# Side chains at the interface of a minibinder and the ATP synthase epsilon chain

The target was the ATP synthase epsilon chain from Candidatus Pelagibacterales.

Target sequence: MSEKFKLEIITPEKSILKSEAAEVTLPSFEGEMGVLKDHIPLITFLRPGIISIKNENQNEKKFYVEEGIVEFSNNNLLILTSIIKDLENFEQNIVSKLLEEAEKKLRDDNSTDKEKYIISYKIDTLKQINQ

Starting minibinder sequence: NEPIGSPAEQAELQAKFNAVLGRLYEQLKAGVERAKSDPSVTEREREGLRDLIEIAVAVVRGLGSEGYAEKFKPLLSQ

Every structure and change in binding described here was predicted, not measured.

## The two helices and the target's strands

The predicted verdict on the first trial, p.Leu13Thr + p.Asp51Trp, was essentially unchanged binding. In the binder's first helix, Thr13 kept leucine's contacts with target Ile10 and Lys14 and added a hydrogen bond to the backbone of Pro12. In the second helix, Trp51 traded a salt bridge to target Lys114 for packing against that lysine, Phe29 and Tyr117. Binder Glu54 took over the bridge, perhaps compensating. The starting design remained the baseline, the best design so far.

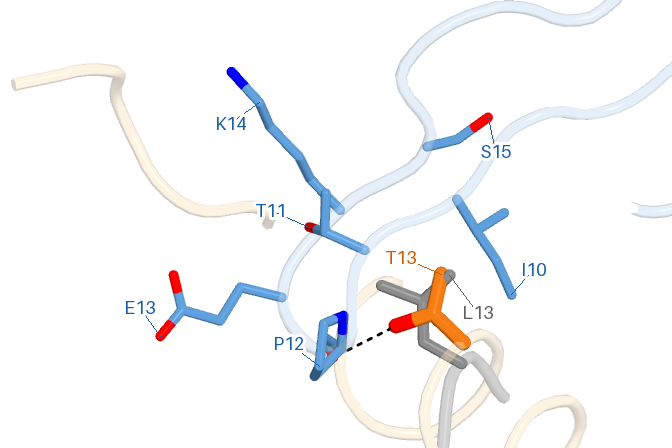
The p.Leu13Thr site, with the old side chain in gray, the new one in orange, and target residues including Ile10, Pro12 and Lys14 in blue. Each close-up shows one of several predicted models, with close polar atoms joined by dashes; the text follows the consensus of the predictions, so the two can differ.

With p.Phe17Ala + p.Leu52Ser, the binder ranked alongside the baseline in predicted binding, and the pair was set aside. Binder Phe17 had spread across target Ile10, Thr11, Pro12 and Leu80, whereas alanine reached only Leu80. Binder Ser52 just grazed target Phe45, where leucine had packed. Neither large hydrophobic side chain seemed essential.

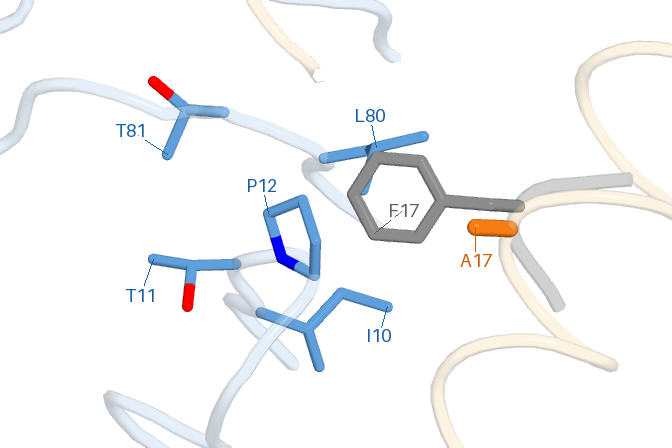
The p.Phe17Ala edit beside target Ile10, Thr11, Pro12 and Leu80.

In simulations of the complex, the p.Leu13Tyr + p.Val20Trp variant was predicted to bind far less favorably than the baseline. Binder Tyr13 left target Ile10 and Lys14 for Ser15. Binder Trp20 kept valine's neighbors, target Glu71 and Leu80, hydrogen-bonded to the glutamate and also reached Ile43, Ile69 and Leu78. The extra bulk may have kept the first helix from seating well, though neither edit was tested alone.

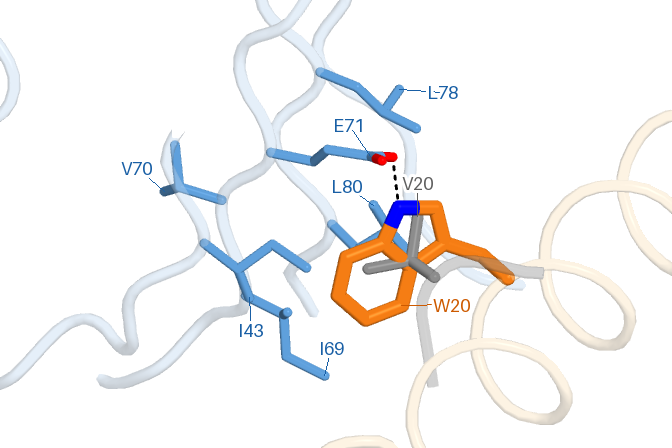
The p.Val20Trp edit among target Ile43, Ile69, Glu71, Leu78 and Leu80.

Predicted affinity following p.Asp51Trp + p.Val60Phe decreased relative to the baseline. Binder Trp51 replaced the salt bridge with packing against target Lys114 and Tyr117, while binder Phe60 pressed on target Ile69, which valine had only brushed. Since Trp51 had been tolerated in another pairing, crowding at position 60 was a plausible cause, although this time no replacement salt bridge appeared either.

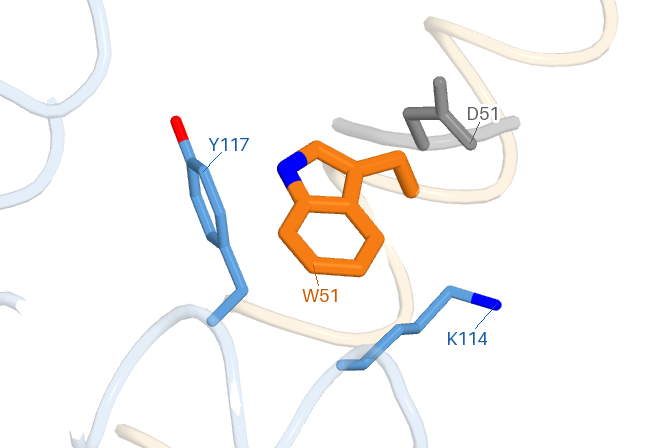
The p.Asp51Trp edit next to target Lys114 and Tyr117.

Following p.Asp51Glu + p.Glu54Tyr, the modelled complex showed about the same binding, and the baseline stood. Binder Glu51 had no lasting partner in place of aspartate's salt bridge, and binder Tyr54 lay against target Lys114 much as glutamate had. That bridge appeared to be worth little, as is common when water competes for the charges.

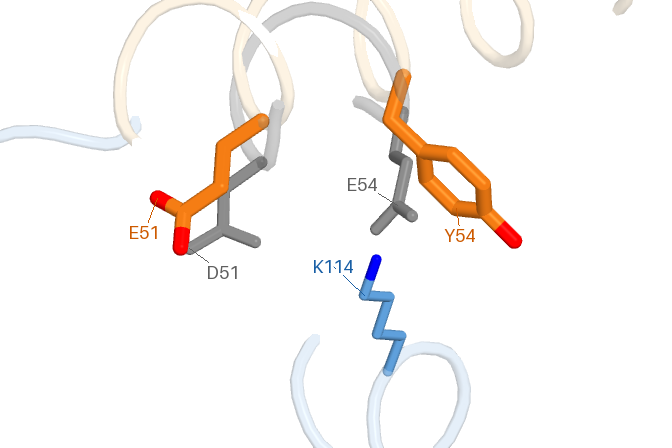
The p.Asp51Glu + p.Glu54Tyr edits with target Lys114.

## Around target Phe45 and Ile69

The computed verdict on p.Val59Tyr + p.Val60Ala was improved binding, and this variant became the baseline. In the second helix, Val59 had touched target Phe45 and Gly68. Tyrosine extended that footprint to Phe29, Glu67 and Ile69 and hydrogen-bonded to the backbone of target Leu46, while binder Ala60 made no persistent contact. A ring with a polar tip plausibly suited this mix of hydrophobic surface and available backbone, but the gain belonged to the pair.

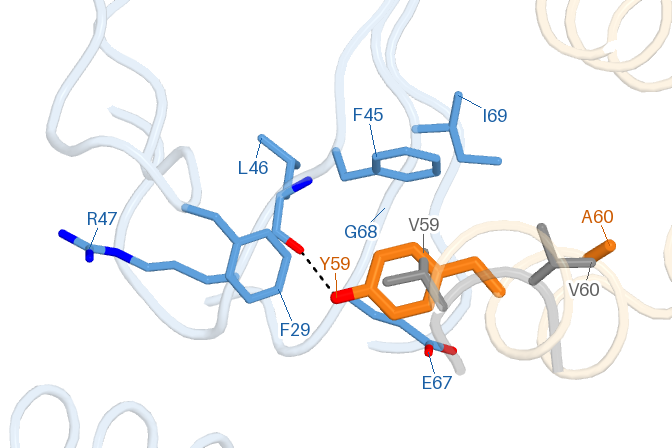
The p.Val59Tyr + p.Val60Ala edits with target Phe29, Phe45, Leu46 and Glu67 through Ile69.

With p.Ile55Arg + p.Ala56Glu, the binder was predicted to rank far below the new baseline. Binder Arg55 still lay against target Phe29 and Phe45, and binder Glu56 against Phe45, but both now brought charge to an aromatic patch. The cost of stripping water from those charges may have contributed, as may the larger size at position 56. Binder Tyr59 also lost touch with target Phe29.

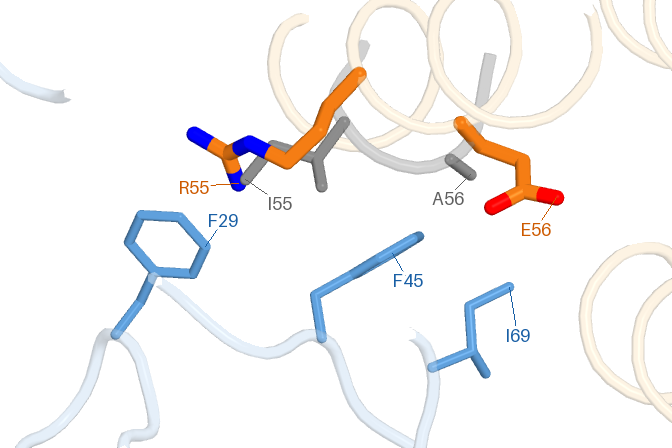
The p.Ile55Arg + p.Ala56Glu edits facing target Phe29, Phe45 and Ile69.

In simulations, the p.Leu21Ile + p.Ala56Tyr variant showed much less favorable computed binding than the baseline. Binder Ile21 made firmer contact with target Ile69 than leucine had, and binder Tyr56 reached Ile69 as well as alanine's partner, Phe45. Meanwhile, binder Tyr59 lost target Ile69 and binder Leu63 lost target Leu80. One reading was that a large residue at position 56 displaced its neighbors.

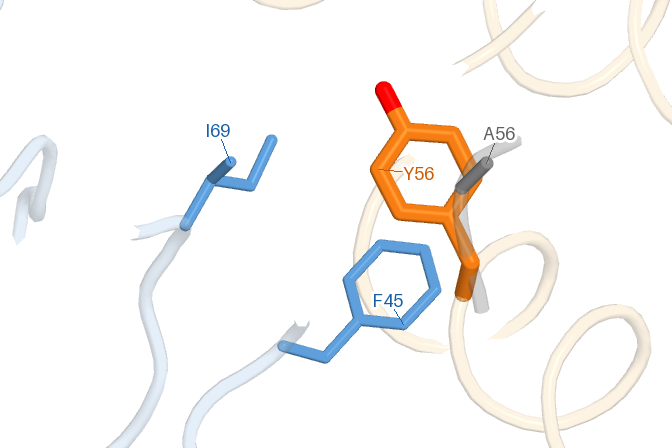
The p.Ala56Tyr edit with target Phe45 and Ile69.

Expected affinity was maintained after p.Gln27Ile + p.Leu52Met, leaving the baseline in place. In the first helix, Ile27 settled against target Ile43, which glutamine had hardly reached, and binder Met52 took over leucine's contact with target Phe45. Adding hydrophobic contact here brought no evident benefit.

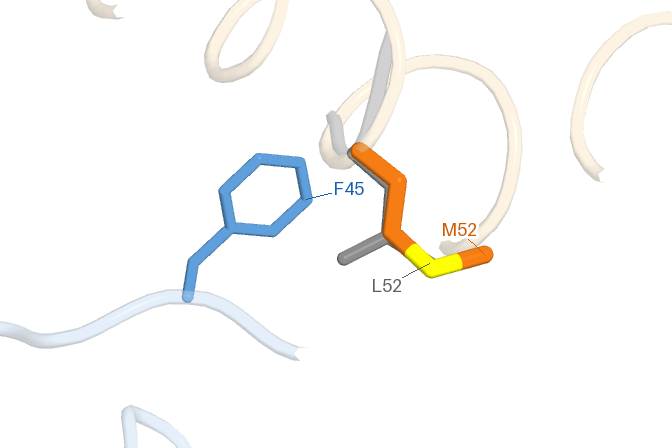
The p.Leu52Met edit beside target Phe45.

Following p.Lys16Thr + p.Leu24Lys, the complex showed little change in predicted binding, and neither edit was kept. Binder Thr16 stayed on target Ile10, shedding both a salt bridge to Glu8 and a like-charge approach to Lys18. Binder Lys24 preserved leucine's packing against target Ile43 and Phe45, added Ile69 and hydrogen-bonded to the Ile43 backbone. Lysine's long hydrocarbon stem probably stood in for leucine while its tip found a polar partner.

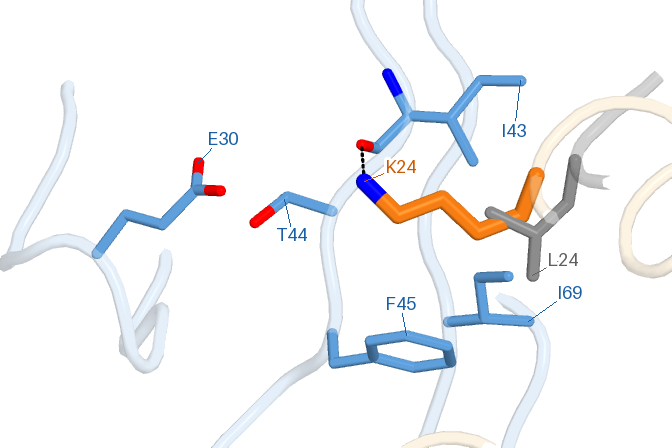
The p.Leu24Lys edit near target Ile43, Phe45 and Ile69.

The predicted verdict on p.Lys16Arg + p.Ala56Ile was sharply reduced binding. Binder Arg16 retained the salt bridge to target Glu8 and the contact with Ile10, and binder Ile56 still met target Phe45. However, binder Tyr59 lost target Phe29, and binder Leu63 lost target Leu80. Charged, aromatic and aliphatic replacements for binder Ala56 had now all accompanied large losses, suggesting a size limit, although each came with a second edit.

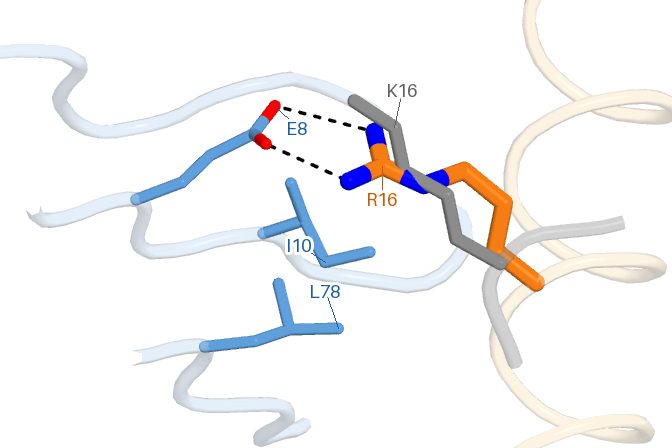
The p.Lys16Arg edit with target Glu8, Ile10 and Leu78.

## The target's Pro12–Glu13 loop and its neighbors

The p.Phe17Ala + p.Leu52Ser variant, now built on the design carrying Tyr59 and Ala60, was predicted to bind more favorably than the baseline and replaced it. As before, binder Ala17 kept only target Leu80, and binder Ser52 largely withdrew from target Phe45. This time binder Ile4 and Gln10 packed against target Glu13, and binder Gly5 formed a backbone-to-backbone hydrogen bond with it. Smaller side chains may have let the binder settle differently. Edits that had been neutral in one background thus helped in another.

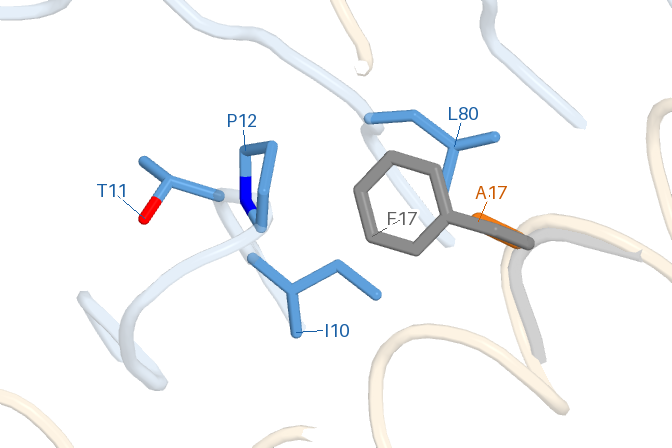
The p.Phe17Ala edit with target Ile10 through Pro12 and Leu80.

With p.Glu2Asn + p.Gly62Ser, the binder ranked level with this baseline in computed binding and was not carried forward. In the binder's N-terminal loop, Glu2 had only skimmed target Lys14, whereas asparagine made backbone hydrogen bonds along target Lys14, Ser15 and Ile16. Binder Ser62 bonded to target Glu67, which glycine had scarcely met. Such bonds may simply have replaced bonds to water.

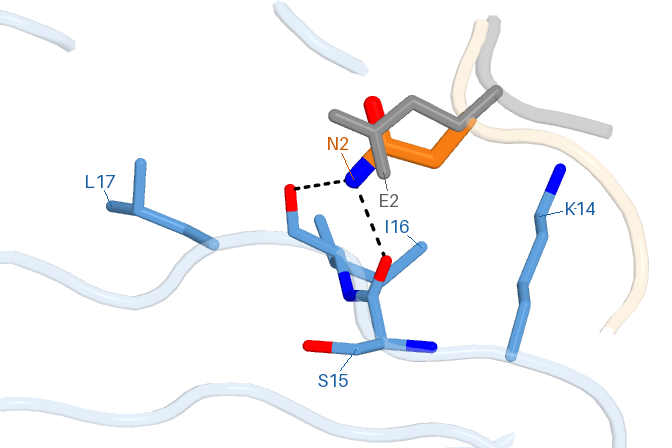
The p.Glu2Asn edit alongside target Lys14, Ser15 and Ile16.

Modelled affinity held about steady following p.Gln10Arg + p.Leu13Arg, so the baseline stayed. Binder Arg13 kept leucine's packing against target Ile10 and Lys14 and hydrogen-bonded to the backbone of Thr11, Pro12 and Glu13. In a possible trade-off, binder Arg10 drew away from target Glu13, and binder Ile4 and Gly5 lost their hold on it.

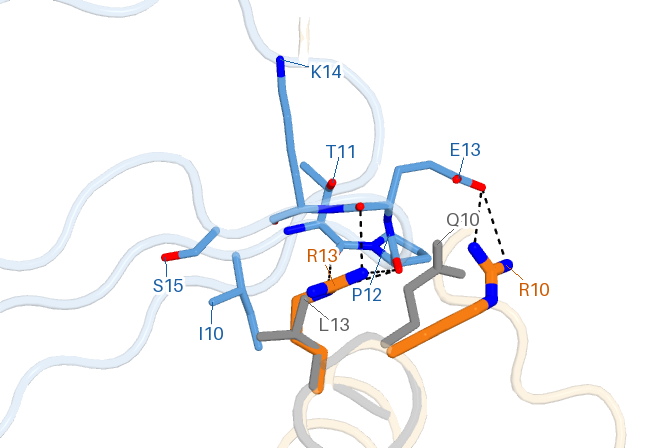
The p.Gln10Arg + p.Leu13Arg edits beside target Ile10 through Ser15.

## Target Glu67 and the edges of the interface

Following p.Glu2Asn + p.Tyr59Arg, the complex showed roughly unchanged predicted binding, and the baseline was retained. Binder Asn2 again bonded along the target backbone. Binder Arg59 lost tyrosine's hydrogen bond to target Leu46 but still covered Phe45, Glu67, Gly68 and Ile69, and formed a salt bridge with Glu67. Reach and a polar tip might therefore have mattered more than the ring itself.

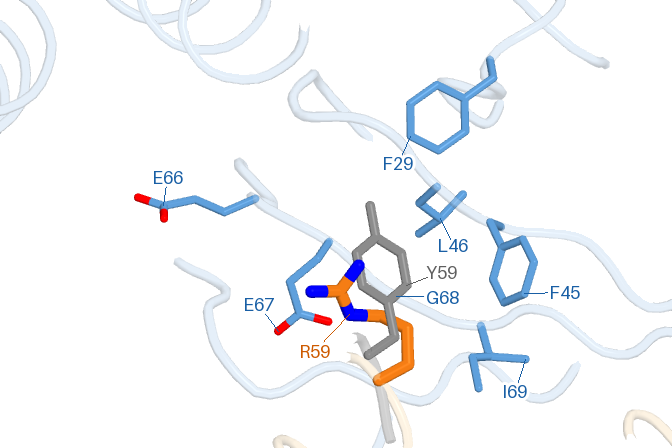
The p.Tyr59Arg edit among target Phe45, Leu46 and Glu67 through Ile69.

The computed verdict on p.Glu2Asn + p.Gly5Ala was no clear change in binding, and the edits were dropped. Binder Ala5 preserved glycine's hydrogen bond to target Glu13, an interaction that needed only backbone atoms. Binder Asn2 repeated its bonds to target Lys14, Ser15 and Ile16, again without evident advantage.

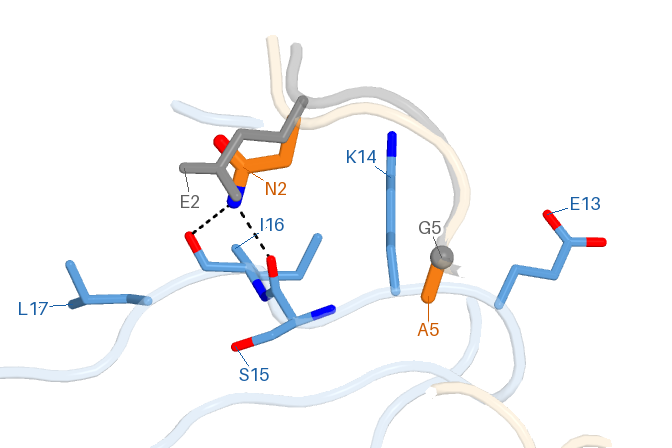
The p.Glu2Asn + p.Gly5Ala edits along target Glu13 through Leu17.

With p.Gln27Arg + p.Glu54Ala, the binder was expected to bind about as well as the baseline, which stayed in place. Binder Arg27 rested against target Ile43 more fully than glutamine had, while binder Ala54 gave up the salt bridge to target Lys114. Either both effects were small or they cancelled.

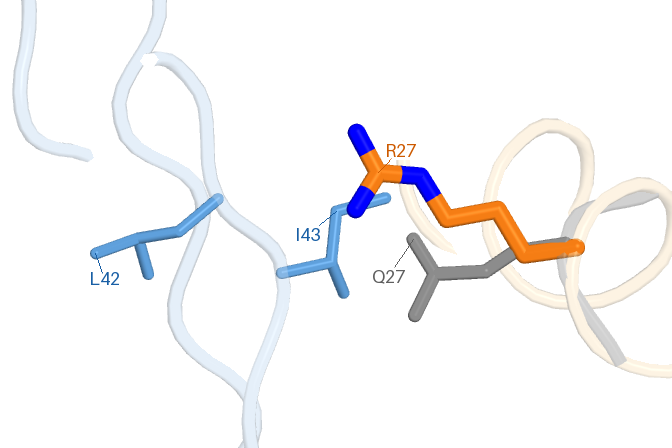
The p.Gln27Arg edit next to target Leu42 and Ile43.

In simulations, the p.Asn1Ser + p.Glu54Leu variant roughly matched the baseline in predicted binding and did not replace it. Neither asparagine nor serine at the binder's first position held on to the target. Binder Leu54 lost the bridge to target Lys114 and gained nothing in return, further evidence that this charge pair was dispensable.

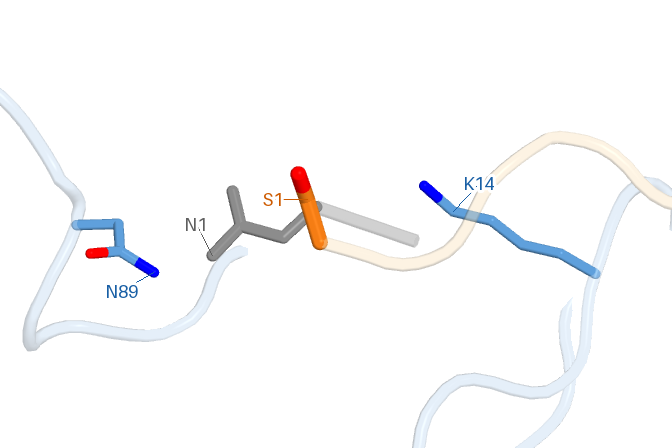
The p.Asn1Ser edit with target Lys14 and Asn89.

Predicted affinity following p.Gln10Val + p.Leu13Val was maintained, as was the baseline. Binder Val10 kept glutamine's contact with target Glu13, and binder Val13 kept target Ile10 and Lys14 while adding Ser15. Shorter side chains apparently covered this stretch adequately.

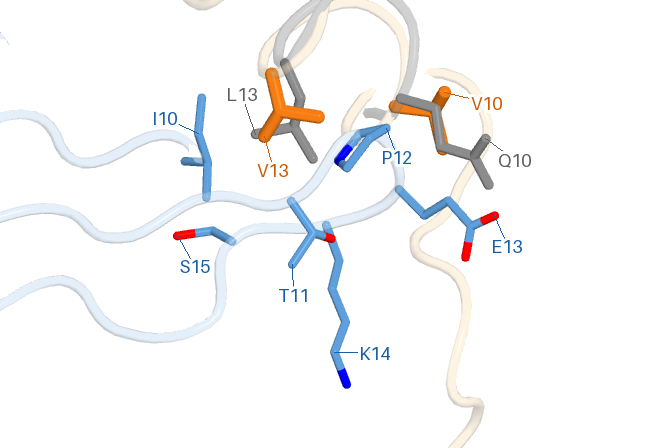
The p.Gln10Val + p.Leu13Val edits facing target Ile10 through Ser15.

## What the target wants across the interface

The best design carried p.Phe17Ala + p.Leu52Ser + p.Val59Tyr + p.Val60Ala. It ranked far above the start in predicted binding, and its interface was modelled with confidence.

Its sequence: NEPIGSPAEQAELQAKANAVLGRLYEQLKAGVERAKSDPSVTEREREGLRDSIEIAVAYARGLGSEGYAEKFKPLLSQ

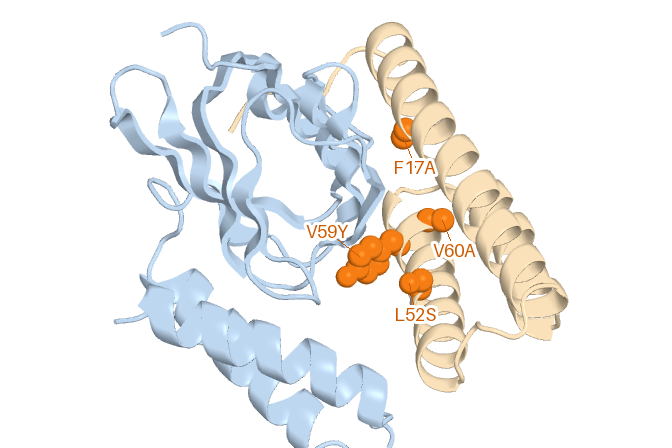
The whole final complex, with the target in pale blue, the binder in pale orange and the side chains that differ from the start as orange spheres.

The predictions favored a close fit over target Phe29, Phe45 and Ile69. On the binder's second helix, that meant hydrophobic Ile55, tiny Ala56 and a long, polar-tipped residue at 59, either tyrosine or arginine, with Leu63 covering target Leu80 and Thr81. Small residues at binder positions 17, 52 and 60 were favored in combination, though their separate contributions remained unknown.

On the binder's first helix, the favored arrangement put compact Val20 against target Glu71 and Leu80, paired binder Arg23 with that glutamate, and laid a hydrocarbon stretch at position 24 across target Ile43 and Phe45. Binder position 13 accepted varied side chains that stayed on target Ile10 and Lys14. Extra hydrogen bonds from binder position 2 and individual salt bridges to target Lys114 made little apparent difference.

Above all, the predictions argued against enlarging binder Ala56. More tentatively, they disfavored charge at binder position 55 and bulky aromatics at 13, 20 and 60, even where the bigger side chain touched more of the target.